A histidine, the only one in the target, stood among the exposed aliphatic side chains of a mostly helical site fringed with charged residues. The target was a Streptomyces resolvase/invertase-type recombinase catalytic domain-containing protein, or possibly one domain of it, and the binder was a 121-residue nanobody.

Target sequence: MNDSLWGRLSAEGQQEVDRLIAAGRNVQAILVMRECATGLKPGIHECVDLLDWRFIALRQASDER

Starting binder: QWQLVESGGGLVQAGGSLRLSCTASGFTDIPTFMGWYRQTAGNEREWVALISNDGDTYYADSVKGRFTISRDNAKNTVYLQMNSLKPEDTAVYYCTAWVGIRDTGTSKDYWGQGTPVTVSS

Nothing here was measured; every structure and outcome is a prediction. Numbering runs sequentially along each chain and follows no antibody scheme.

At the start, the binder's F33 lay against target N26, I30 and L51, its Y58 against I30, L31, R34 and I44, and its Y37 against the histidine, H45. Each mutant was made from the best design so far, called the reference, and compared with it.

The predicted binding verdict on K108Y, in the binder's CDR3, was probably unfavorable. The lysine had made no lasting contact with the target, and the tyrosine mutant could not be placed reliably, so contacts did not explain the result.

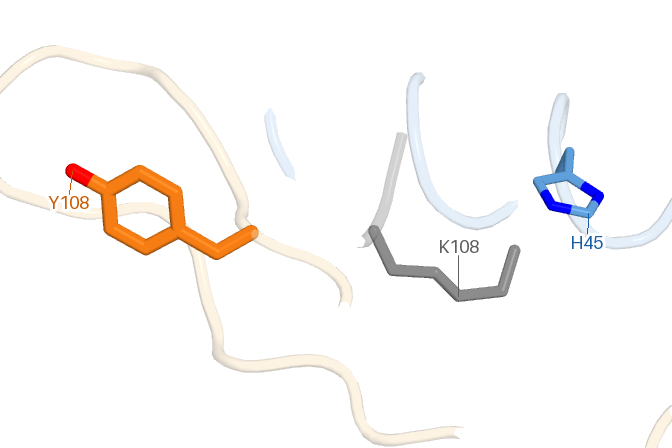
K108Y laid onto the reference pose near target H45, with the old side chain gray, the new one orange and target residues blue. The close-ups each come from a single predicted structure, whose polar contacts are dashed; the description keeps to bonds found in a majority of the models.

S52V, in CDR2, was flagged as looser than the reference in predicted binding. The serine had only grazed target V27, and the mutant had no dependable pose. A branched side chain may have needed more room than this spot offered.

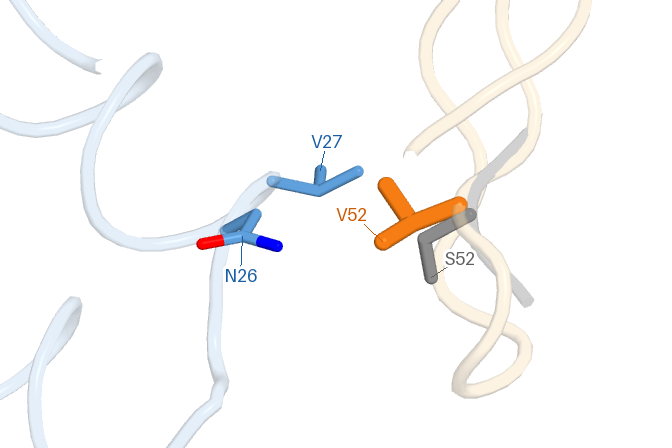
S52V laid onto the reference pose, with target N26 and V27.

The CDR1 mutant F33I, modelled with the target, was a weaker binder. The phenylalanine had rested on target N26, I30 and L51. The new binding geometry was uncertain, but a shorter side chain plausibly could not span that patch.

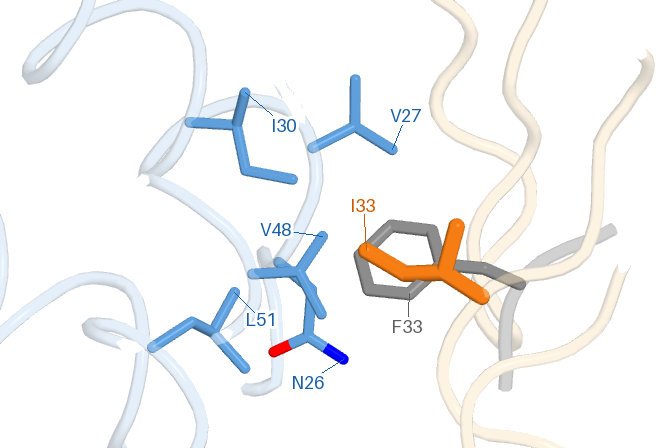
F33I with target N26, V27, I30, V48 and L51.

In terms of expected binding, F33N made the binder inferior to the reference. No trustworthy pose emerged. A small polar amide was presumably a poor substitute for a ring lying against target I30 and L51.

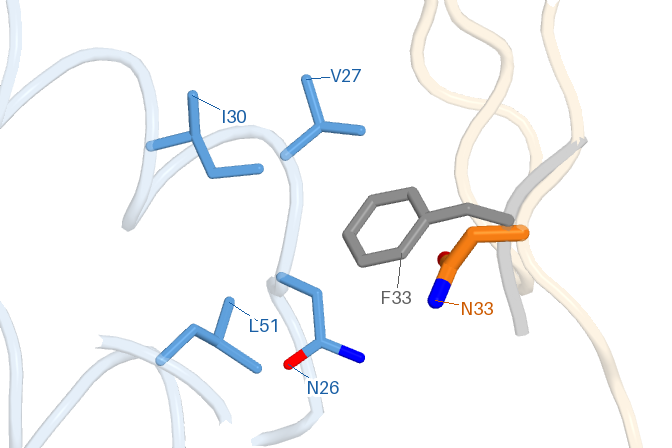
F33N laid onto the reference pose, with target N26, V27, I30 and L51.

For K108T, the computed binding verdict was unfavorable. With no persistent lysine contact to lose and no reliable placement of the threonine mutant, the cause remained unclear.

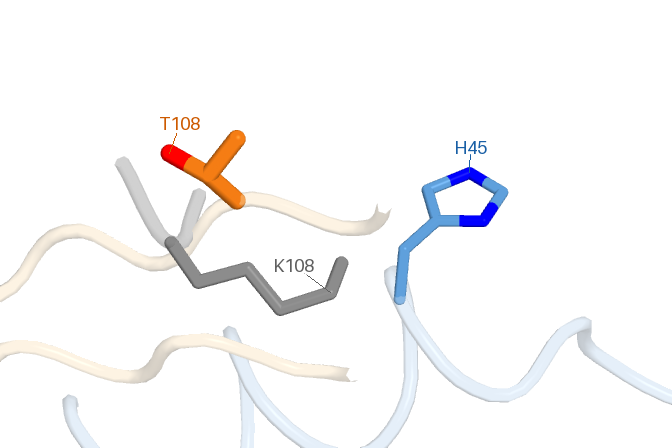
K108T with target H45.

Predicted affinity after F33W was reduced. Tryptophan kept the aromatic character that had faced target I30 and L51, yet the complex was poorly defined. Since smaller replacements had also fared worse, the patch seemed to suit phenylalanine's particular size and shape.

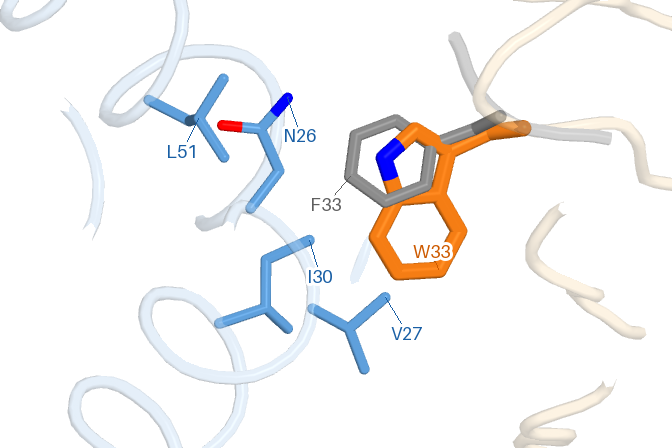
F33W with target N26, V27, I30 and L51.

Modelled binding with S52G in CDR2 was greatly improved, and this mutant became the reference. Glycine, like serine, only brushed target V27, but the pose shifted. Binder L50 came to rest on target I30 and I44, and binder W47 on R34, while binder Y58 left I44. Removing the side chain may have let its neighbors settle onto the helices, a reading consistent with the setback from the bulkier valine.

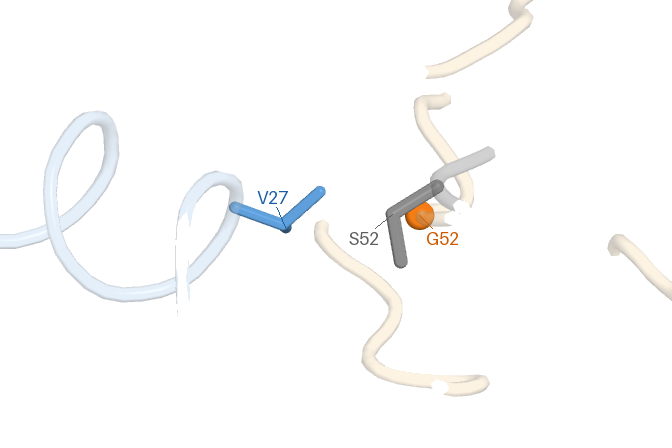
S52G with target V27.

S107T, in CDR3, was flagged as far tighter in predicted binding, and it joined S52G in the reference. Threonine preserved the serine's backbone and side-chain hydrogen bonding to target D52 and added packing against V48. Its extra methyl group likely supplied nonpolar contact without sacrificing the hydroxyl. Elsewhere, binder W98 gained contact with target H45, and binder D61 formed a salt bridge with K41 while approaching the like-charged E35. Binder D54 lost its salt bridge to target R25, and binder I101 its contact with F55.

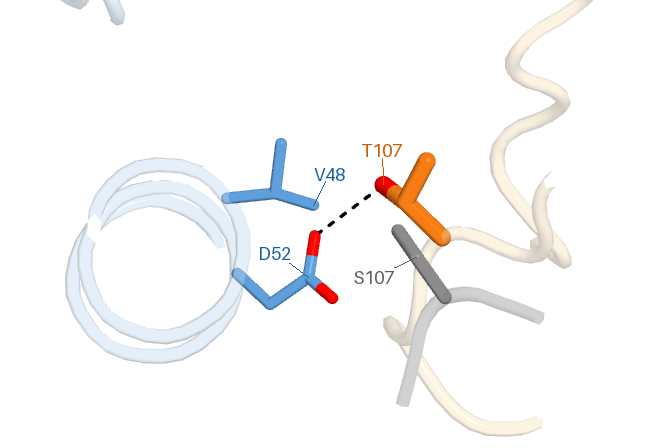
S107T with target V48 and D52.

The CDR2 mutant Y58F, modelled in the complex, was a much weaker binder. The tyrosine had lain across target I30, L31, R34 and E35, hydrogen bonding to R34 and E35. Phenylalanine touched L31, R34 and I44 without those bonds, and binder L50 came away from target V27 and I30. The hydroxyl appeared to hold both the ring and its surroundings in place.

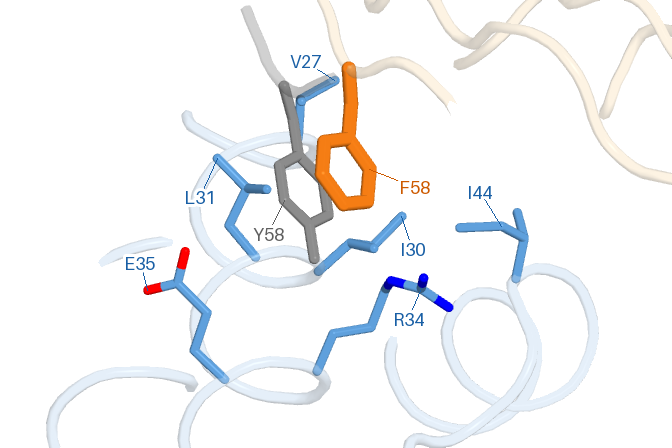
Y58F with target V27, I30, L31, R34, E35 and I44.

In computed binding, F33I, now made alongside S52G and S107T, left the binder far inferior to the reference. The ring had covered target N26, V27, I30 and V48, whereas isoleucine reached only N26 and V27. The salt bridge from binder D61 to target K41 also disappeared. Phenylalanine's reach across both helices seemed to be what mattered.

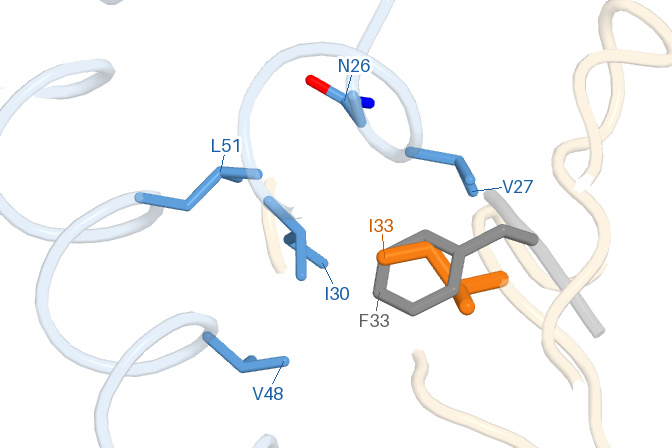
F33I with target N26, V27, I30, V48 and L51.

For T107R, in CDR3, the predicted verdict was strongly unfavorable. Threonine's packing on target V48 and hydrogen bonds to D52 vanished, and arginine found no stable partner. Although its charge complemented the aspartate, it was probably too long for a position suited to a short hydroxyl-bearing residue.

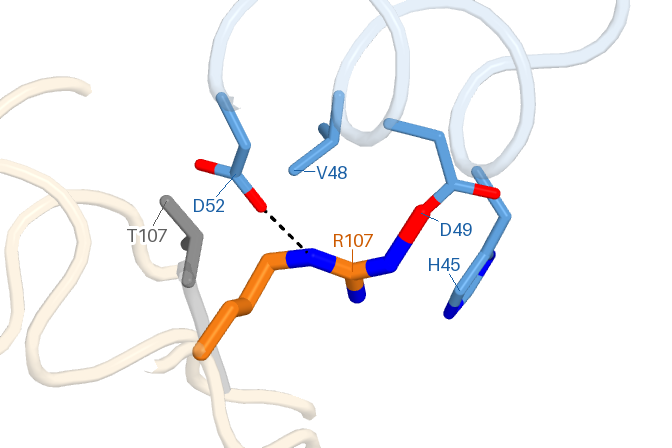
T107R with target H45, V48, D49 and D52.

Expected affinity after W98I, also in CDR3, was sharply reduced. The indole had spread over target I44, H45 and V48, and isoleucine retained only V48. Binder I101 picked up target L51, D52 and F55, but this apparently could not make up for the broad ring and the contacts lost in CDR2.

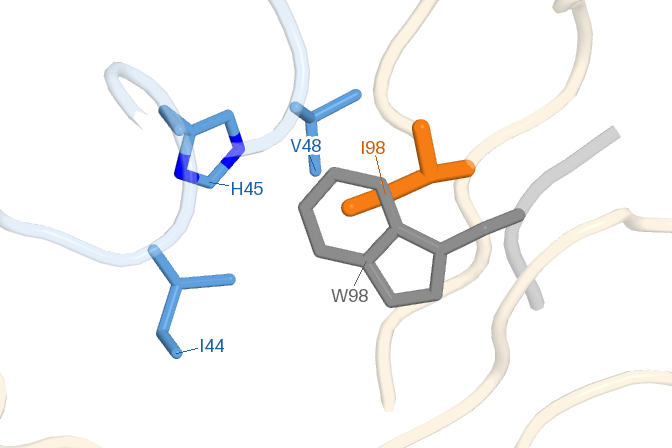
W98I with target I44, H45 and V48.

Predicted binding with Y58D in the binder was much worse. Aspartate merely skimmed target V27 and L31, giving up the tyrosine's packing and its hydrogen bonds to R34 and E35. It formed no salt bridge with R34, perhaps for lack of reach, and a restored one between binder D54 and target R25 did not compensate.

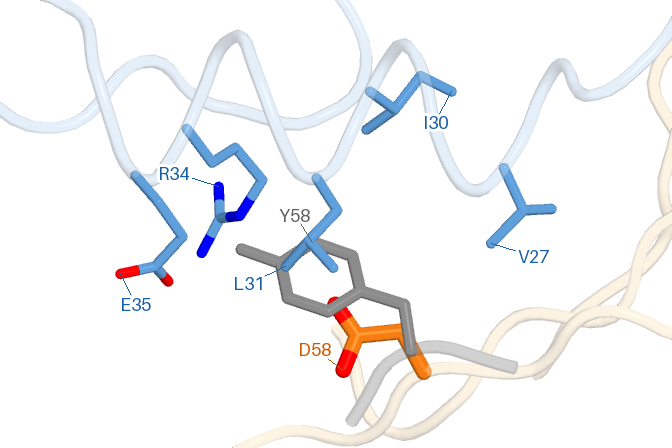
Y58D with target V27, I30, L31, R34 and E35.

Y58T was flagged as far looser than the reference in modelled binding. Threonine sat against target V27 and L31 but lost I30, R34 and E35, with no contact changes elsewhere. Taken with the phenylalanine and aspartate mutants, this suggested that the position needed both a hydroxyl and a ring to carry it far enough.

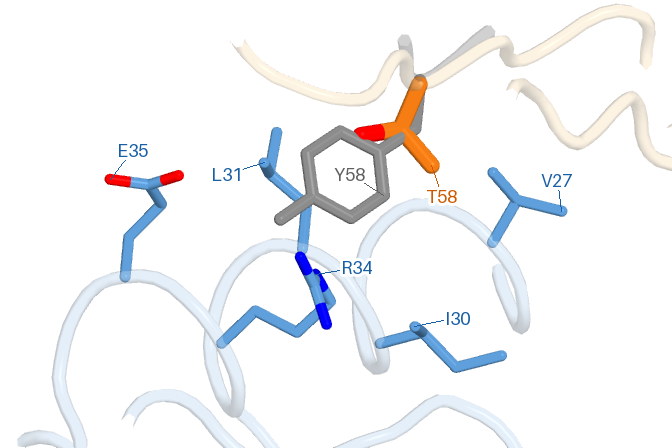
Y58T with target V27, I30, L31, R34 and E35.

The CDR3 mutant G105H, modelled against the target, was a considerably weaker binder. Glycine had made only glancing contact with target D52 and I56. Histidine leaned on target F55, while binder W98 lost H45. The added bulk, or the loss of glycine's backbone freedom, may have disturbed the loop.

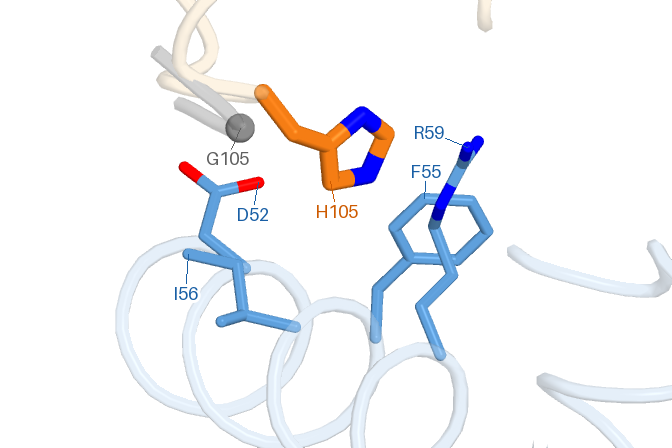
G105H with target D52, F55, I56 and R59.

In terms of predicted binding, T106R left the binder about on par with the reference, and the edit was not kept. Both residues at this CDR3 position scarcely met target D52, which may explain why the added positive charge made little difference.

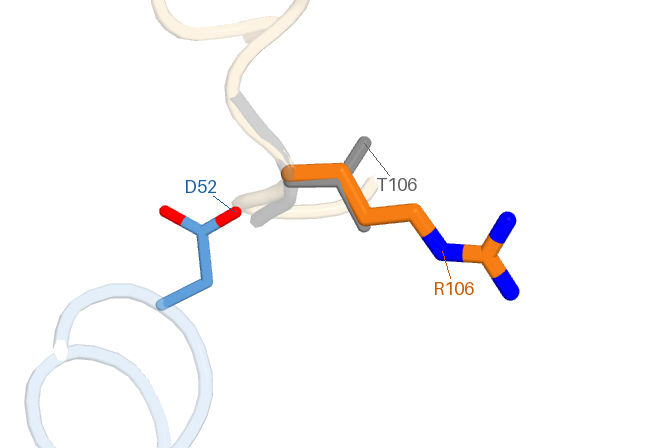
T106R with target D52.

The best design of the series carried S52G and S107T. It was predicted to bind far better than the start, with a confidently modelled interface.

Final binder: QWQLVESGGGLVQAGGSLRLSCTASGFTDIPTFMGWYRQTAGNEREWVALIGNDGDTYYADSVKGRFTISRDNAKNTVYLQMNSLKPEDTAVYYCTAWVGIRDTGTTKDYWGQGTPVTVSS

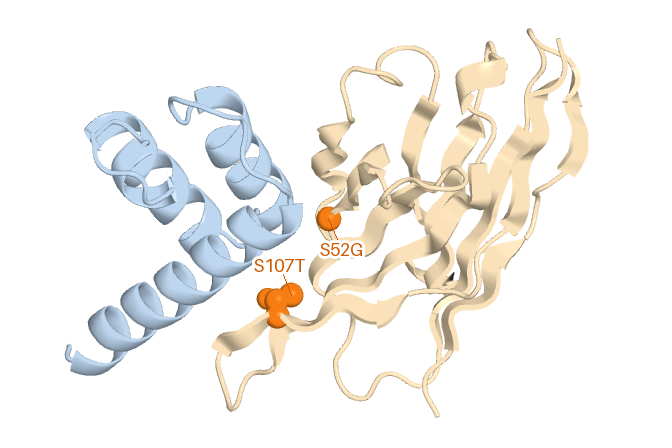
The whole final complex, with the target pale blue, the binder pale orange and the S52G and S107T edits as orange spheres.

The predictions favored a binder that covered the target's V27, I30, L31, I44 and V48 with well-fitted aromatic side chains. That meant phenylalanine at binder position 33 to span the helices, tryptophan at 98 to lie over target I44, H45 and V48, and tyrosine at 58 to combine packing with hydrogen bonds to target R34 and E35. They also favored glycine at 52, where it seemed to let binder W47 and L50 close in, and threonine at 107, which served both target V48 and D52. Salt bridges from binder D56 and D61 to target R25 and K41 accompanied this core, though neither was tested directly.

The predictions argued against replacing those aromatics, even with related rings, against bulk at binder positions 52, 105 and 107, and, for unclear reasons, against exchanging binder K108. Position 106 tolerated arginine, but placing a positive charge near target D52 brought no predicted gain.